# Shaping a minibinder for the ADF-H domain of app1

The target is the actin-depolymerizing factor homology (ADF-H) domain of protein app1 from Schizosaccharomyces pombe.

Target sequence: DTSTHGAEIRNVYEKVLSGADDCSWAIFGYEKGQGNILKVVASGNDNDEFLDEFDENAVLFGFLRVKDVNTGLNKFVLVCWCGEAAARKGLFSIHMATVSNLLKGYHVQITGRESSDLNMDDIIRRVA

The site on the target includes a largely acidic stretch from Leu51 to Glu56, a helical face from Gly90 to Asn101, and a strand from Val108 to Thr111 that leads into the loop bearing Arg113 and Glu114. The binder has 79 residues and meets this surface with three helices.

Starting binder sequence: GNQERMLERIQERMEAMTPEERQQFQQLRELRRQIIDIGDRIWNRLQFAIRNSPRLSPEQKKLLKAIVQIVVLKIVMLF

Modelled complex:
């Protein structure tokens, strides 16, 4: 379900996509006890804060704007996170499909399960 | 933060291990990361090809994306 909080989701997604200075990333997750209702978990403009939002107990999806060092153009990354201790891991593939179709316009998709899987320098390298 | 808590849990697991077990554990973690990276690269290449295909209907693109995501999930969840 992506409609219950659809306006908030579209708002932050469009801010990231449009290049808003105060919002270079957003993270989406699911309501407690309702594992299929997508909502905004956080948004911001600090890459270290982005990385620190990924929680071992959660399934999360990050939409991140980075600059392509070769062209100077904005590129967008979808981070698909399935924490090692997350409940209902079996639904991850369904959630990935839903979110990838909702958050169009990303250039690179990255999957993570533990902290060592997400490195900002590696992410920037992948969009170059 | 979350990154530190996850690192602390890994350290706690390693404290219960012999030095040989720790080495094997770290080697498996690196292999897991490499497999995830390969899966991501395969996914990204297939997504690009599917997105840019002039011959696939929107329904066919949706189906192929789902199939590719299942393959990536098997790689990620296996390890």
């Amino acid at each position: 379900d992506t409609s219950t909080h659809g306006a908030e989701i579209r708002n932050v997604y469009e801010k990231v996509l449009s290049g808003a200075d105060d919002c270079s990333w957003a993270i989406f997750g699911y309501e407690k006890g309702q594992g299929n209702i997508l909502k905004v978990v956080a948004s911001g403009n600090d890459n270290d804060e982005f990385l620190d939002e990924f929680d071992e107990n959660a399934v999360l999806f990050g939409f991140l704007r980075v600059k392509d060092v070769n062209t100077g153009l904005n590129k967008f990354v979808l981070v698909c996170w399935c924490g090692e201790a997350a409940a209902r891991k079996g639904l991850f593939s369904i959630h990935m499909a839903t979110v990838s179709n909702l958050l169009k316009g990303y250039h690179v998709q990255i999957t993570g399960r533990e902290s060592s899987d997400l490195n900002m320098d590696d992410i920037i390298r992948r969009v170059a | 933060g979350n990154q530190e808590r996850m690192l602390e849990r890994i350290q706690e697991r390693m404290e219960a291990m012999t030095p040989e077990e720790r080495q094997q554990f770290q080697q498996l973690r690196e292999l897991r990361r490499q497999i995830i990276d390969i899966g991501d690269r395969i996914w990204n290449r297939l997504q690009f090809a599917i997105r840019n295909s002039p011959r696939l209907s929107p329904e066919q693109k949706k189906l192929l994306k789902a199939i590719v995501q299942i393959v990536v999930l098997k790689i990620v969840m296996l390890f």

Every structure here is modeled, and every effect on binding is a prediction rather than a measurement. Each variant is built from and compared with the reference, the best design so far, which at first is the starting binder.

## 1. What happens with Asn2 to Arg and Leu31 to Arg?

Prediction: The variant ranks about level with the reference, and neither mutation is kept. In helix 1, Arg2 stays against target Asp52 and Asp55, but its side-chain hydrogen bond moves from the backbone of Asp52 to that of Glu53. Nearby, binder Met6 loses its packing against target Trp81 and Ser115. Position 31, in helix 2, has no lasting contact with the target as either leucine or arginine.

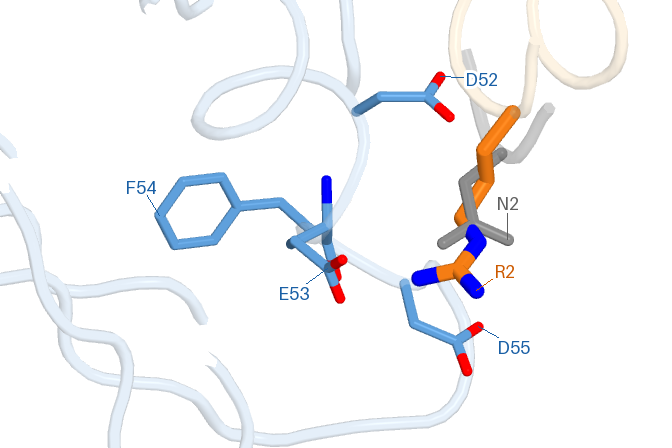
Binder Asn2 to Arg, with the old side chain in gray, the new one in orange, and target Asp52, Glu53, Phe54 and Asp55 in blue. In every panel, a dashed line is a polar contact in that particular model; only those that persist from model to model count as bonds in the text.

## 2. How does Asp37 to Glu fare?

Prediction: The ranking hardly moves, so Asp37 stays. Either acid at this helix 2 position forms a salt bridge with target Arg126, which suggests that the pairing tolerates an extra methylene group. Binder Asp40 also gains a salt bridge to Arg126, without evident benefit.

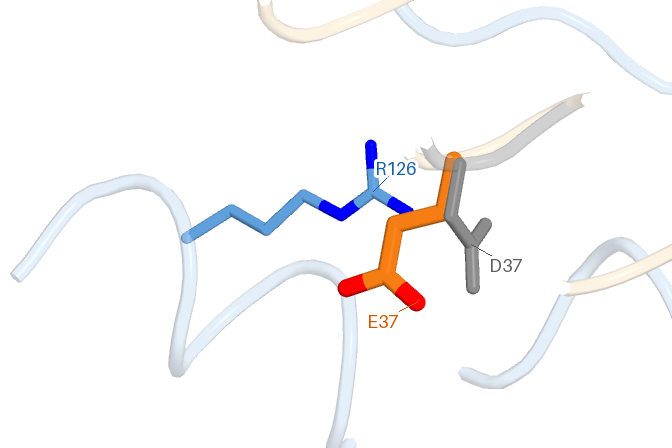
Binder Asp37 to Glu beside target Arg126.

## 3. What does Arg41 to Asp do?

Prediction: This charge reversal in helix 2 comes out about even and is not carried forward. Arg41 only grazes target Arg126, whereas Asp41 forms a salt bridge with it. Opposite charges are the more natural match, but binder Leu73 also loses contact with target Ser93, and the changes may offset each other.

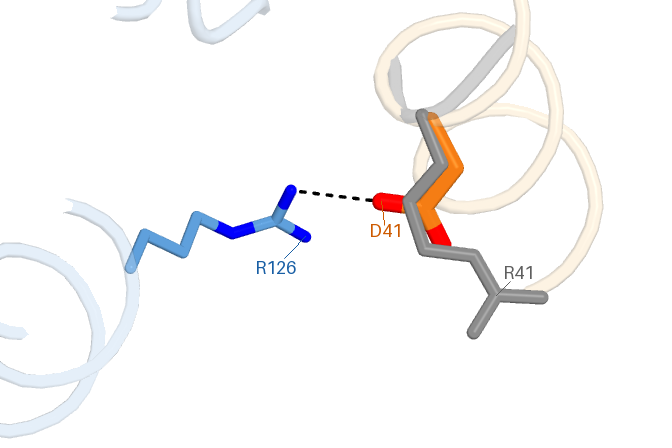
Binder Arg41 to Asp beside target Arg126.

## 4. What is the effect of Met6 to Arg?

Prediction: The variant ranks far worse, and Met6 stays. In the reference, this helix 1 methionine rests against target Glu56, Trp81 and Ser115. With arginine, the binder can no longer be placed reliably on the target. A likely reason is that the spot beside Trp81 suits a flexible, nonpolar side chain and cannot accommodate a bulky charged group, even with an acid nearby.

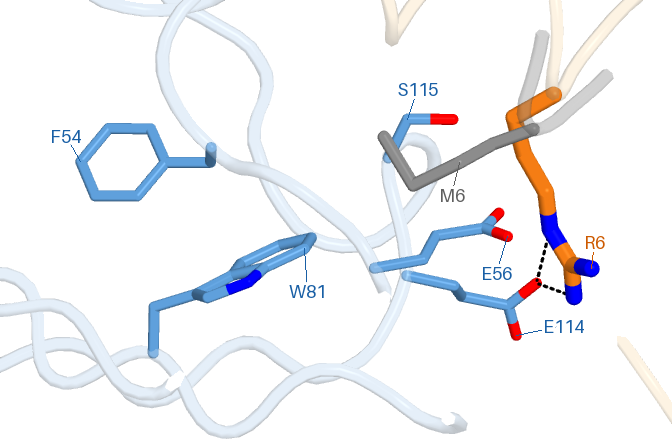
Binder Met6 to Arg with target Phe54, Glu56, Trp81, Glu114 and Ser115.

## 5. How do Gly1 to Val, Gln3 to Leu and Arg32 to Ile fare together?

Prediction: They come out far behind and are dropped. Gly1, at the binder's tip, only brushes target Asp52, but Gln3 in helix 1 hydrogen-bonds to the backbone of target Leu51, and Arg32 in helix 2 forms salt bridges with target Glu114 and Asp117. Hydrocarbon side chains can make neither kind of bond, which may explain why the model finds no dependable arrangement for the complex. The loss cannot be assigned to any one mutation.

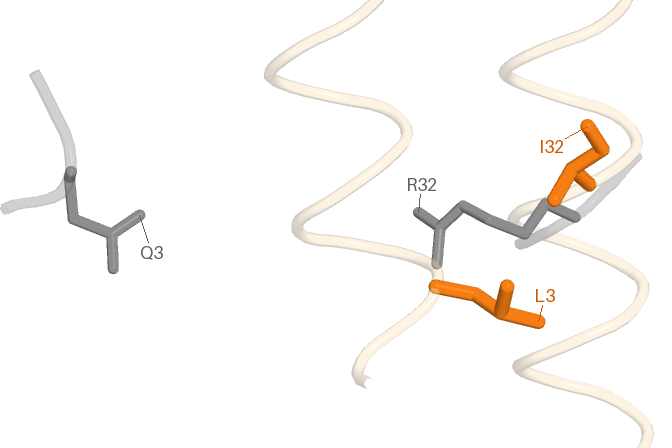
Binder Arg32 to Ile and Gln3 to Leu, with the old binder overlaid on the new placement and no target residue near enough to draw.

## 6. What follows from Trp43 to His?

Prediction: Histidine ranks slightly better, and this variant becomes the reference. Like tryptophan, it lies against target Gln109 from helix 2 and hydrogen-bonds to it. Binder Gln69 now bonds to Gln109 as well, perhaps because the smaller ring leaves more room around that strand residue.

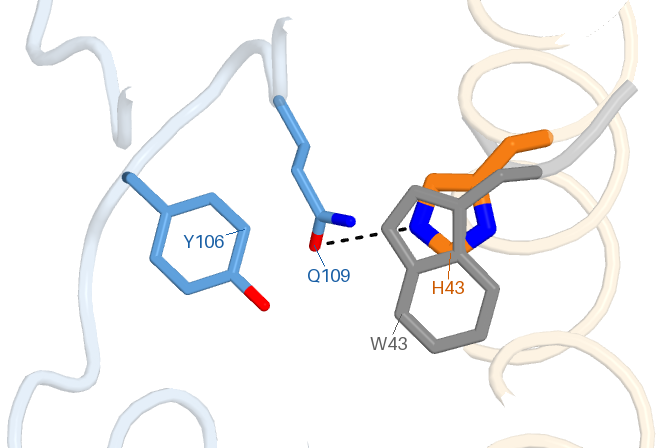
Binder Trp43 to His with target Tyr106 and Gln109.

## 7. What happens with Asn2 to Arg and Gln69 to Asn?

Prediction: The pair ranks worse, leaving the reference unchanged. Arg2 gains salt bridges with target Glu53 and Asp55. In helix 3, however, the shorter Asn69 keeps its contact with target Met96 while losing the hydrogen bonds to Ser100 and Gln109, and binder His43 also loses its bond to Gln109. Since Arg2 is tolerated in variant 1, lost reach at position 69 is the likelier cause, though it is not tested alone.

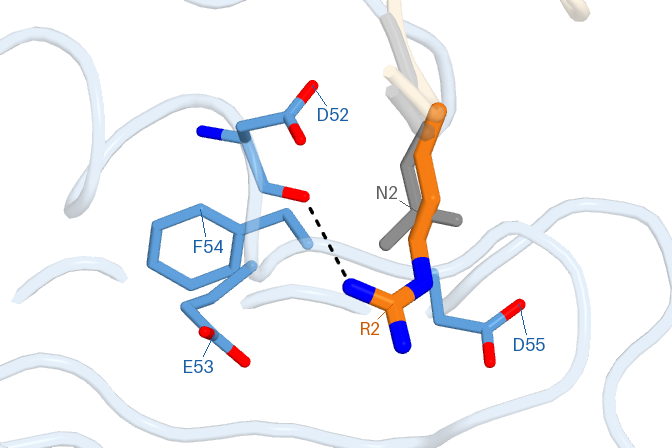
Binder Asn2 to Arg near target Asp52, Glu53, Phe54 and Asp55.

## 8. What do Gly1 to Arg and Gln3 to Arg do?

Prediction: The result is roughly a tie, and neither is adopted. Arg1, like glycine, only skims target Asp52. Arg3 still packs against target Leu51 and Ser115, but exchanges the hydrogen bonds of Gln3 for a salt bridge with Asp52. One polar attachment seems to substitute for another.

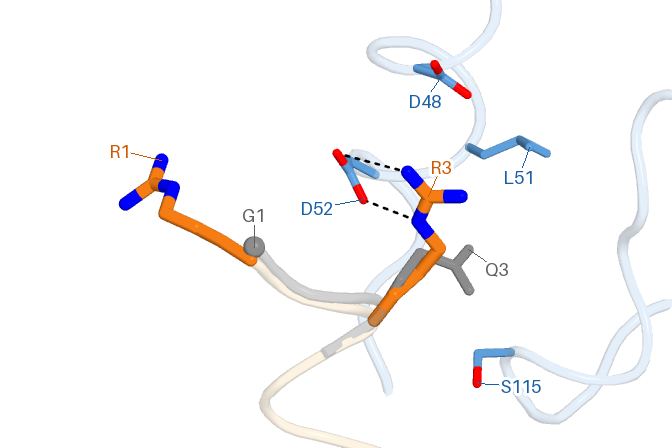
Binder Gln3 to Arg and Gly1 to Arg with target Asp48, Leu51, Asp52 and Ser115.

## 9. How do His43 to Val, Lys62 to Asp and Leu73 to Phe fare together?

Prediction: This variant comes out far ahead and becomes the reference. In helix 3, Lys62 has no persistent target contact, whereas Asp62 forms a salt bridge with target Lys104, lies against Asn101 and hydrogen-bonds to it through its own backbone. Phe73 retains leucine's contacts with target Ser93 and Met96 and trades Phe92 for Thr111, so its ring spans helix and strand.

Val43 gives up the hydrogen bond to target Gln109 and most of the contact, while binder Asp40 picks up a bond to that residue. Better charge matching and broader packing are plausible reasons for the gain, but the credit belongs to the mutations as a set.

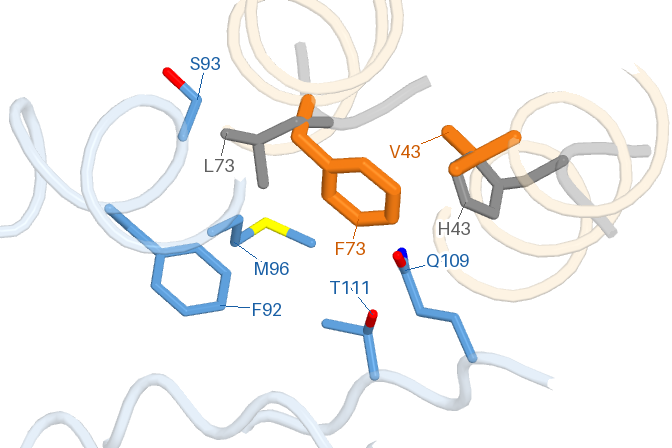
Binder Leu73 to Phe and His43 to Val with target Phe92, Ser93, Met96, Gln109 and Thr111.

## 10. What is the effect of Gln3 to Asn with Ile36 to Tyr?

Prediction: Together they come out behind, and both are set aside. The shorter Asn3 loses its packing and hydrogen bond with target Leu51. In helix 2, Ile36 sits against target Thr111 and Arg113, while Tyr36 here keeps only Arg113. Either loss could contribute, as could the new proximity of like charges, with binder Arg32 near target Lys89 and binder Arg33 near target Arg126.

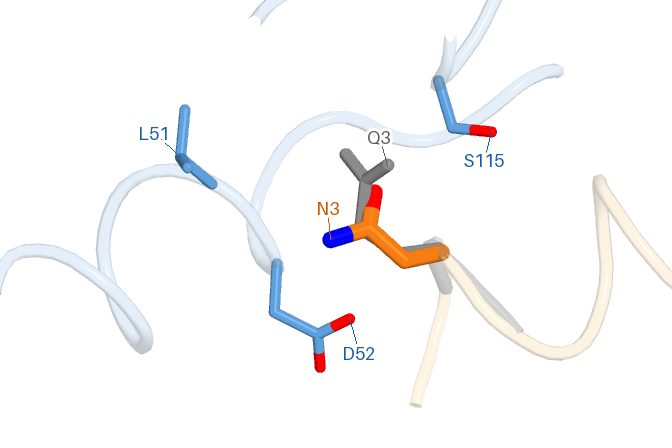
Binder Gln3 to Asn with target Leu51, Asp52 and Ser115.

## 11. What does Leu7 to Glu do?

Prediction: It ranks about the same, so the reference stands. Leu7 in helix 1 makes only glancing contact with target Ser115, whereas glutamate can accept a hydrogen bond from it. That bond forms, but binder Gln3 loses its own to the backbone of target Leu51, possibly canceling the benefit.

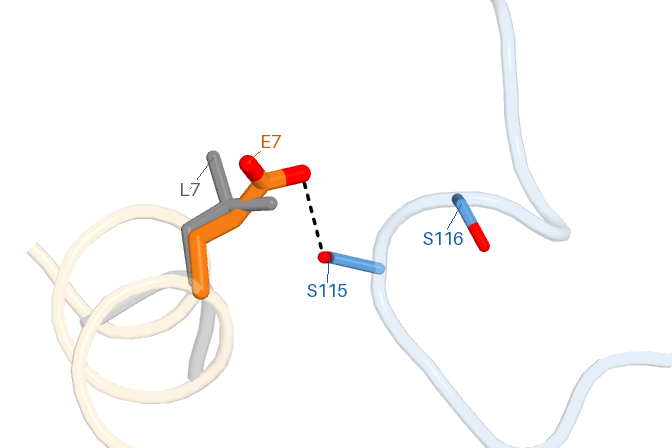
Binder Leu7 to Glu beside target Ser115 and Ser116.

## 12. What happens when Leu7 to Glu comes with Gln47 to Val?

Prediction: The combination comes out slightly ahead, and both mutations enter the reference. Glu7 again bonds to target Ser115. In helix 2, Val47 loses glutamine's hydrogen bond to target Tyr106 and scarcely reaches that residue, while binder Arg51 gains a bond to the backbone of target Lys104. Because Glu7 alone is neutral, valine appears to tip the balance in this setting, although its own contacts do not explain why.

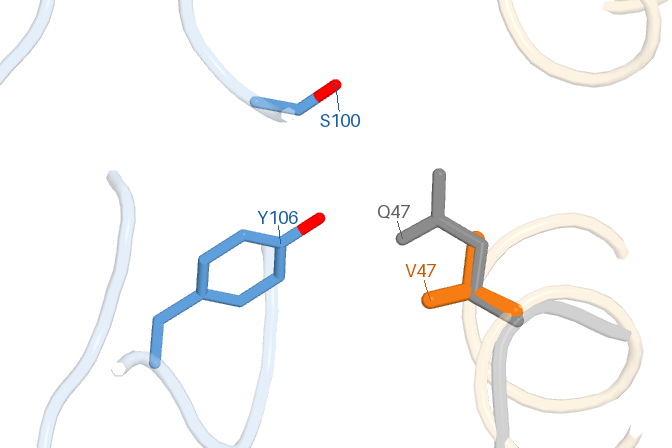
Binder Gln47 to Val with target Ser100 and Tyr106.

## 13. How does Glu7 to Tyr fare?

Prediction: Tyrosine finishes about level, and Glu7 remains. The hydrogen bond to target Ser115 gives way to a faint contact. With leucine, glutamate and tyrosine making little difference as single mutations, position 7 appears permissive.

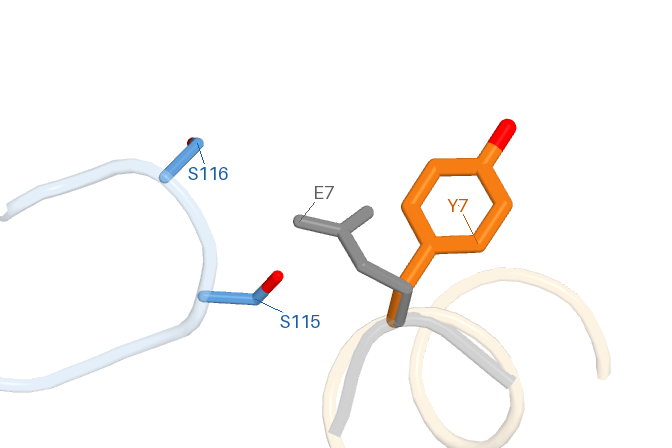
Binder Glu7 to Tyr beside target Ser115 and Ser116.

## 14. What follows from Arg9 to Tyr, Ile36 to Tyr and Phe79 to Tyr?

Prediction: The ranking is essentially unchanged, and none is kept. In helix 1, Tyr9 loses arginine's packing and salt bridge with target Glu56, but binder Arg5 takes over the charge pairing. Tyr36 lies along target Thr111, Gly112 and Arg113 and hydrogen-bonds to Arg113, which the terminal residue 79 only brushes in either form. Tyrosine can therefore fit at position 36, hinting that Asn3, or its combination with Tyr36, is the difficulty in variant 10.

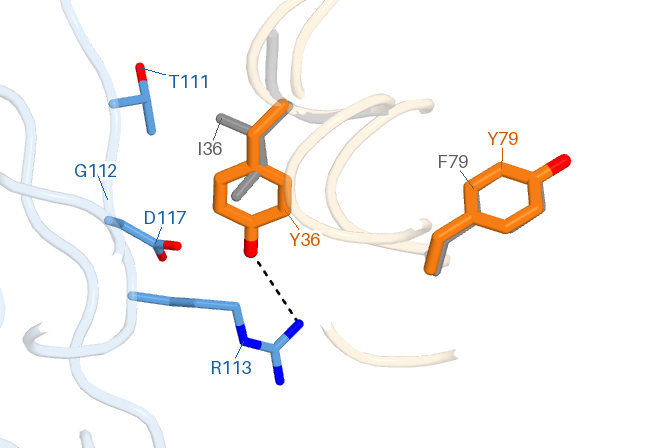
Binder Ile36 to Tyr and Phe79 to Tyr with target Thr111, Gly112, Arg113 and Asp117.

## Which design ranks best overall?

Variant 12 does, coming out far ahead of the start in the prediction, with a confidently modeled interface. It carries Leu7 to Glu, Trp43 to Val, Gln47 to Val, Lys62 to Asp and Leu73 to Phe.

Final binder sequence: GNQERMEERIQERMEAMTPEERQQFQQLRELRRQIIDIGDRIVNRLVFAIRNSPRLSPEQKDLLKAIVQIVVFKIVMLF

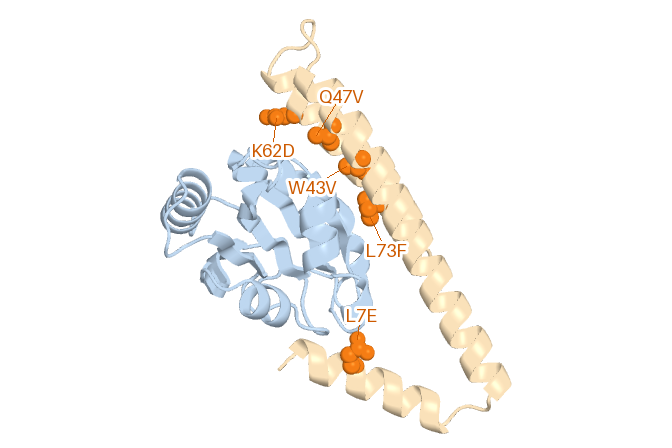
The final complex, with the target in pale blue, the binder in pale orange and side chains that differ from the start as orange spheres.

## What does this target want from a binder?

In helix 1, the predictions favor nonpolar methionine at position 6 against target Trp81, and a polar side chain at position 3 long enough to reach target Leu51, such as glutamine or arginine. In helix 2, Ile36 supplies packing, while Asp40 and Asn44 hydrogen-bond to the backbone of the target strand, though those polar positions are never varied.

The most favored combination joins a small valine at 43, an acid at 62 facing target Lys104, and an aromatic ring at 73 against target Ser93, Met96 and Thr111. Glutamine at 69 provides the reach to bond with target Ser100 and Gln109.

The predictions argue most directly against arginine at position 6. Combined mutations also caution against shortening Gln3 or Gln69, or making positions 1, 3 and 32 hydrophobic together. An added salt bridge or hydrogen bond, as at positions 41 and 7, does not by itself ensure better predicted binding.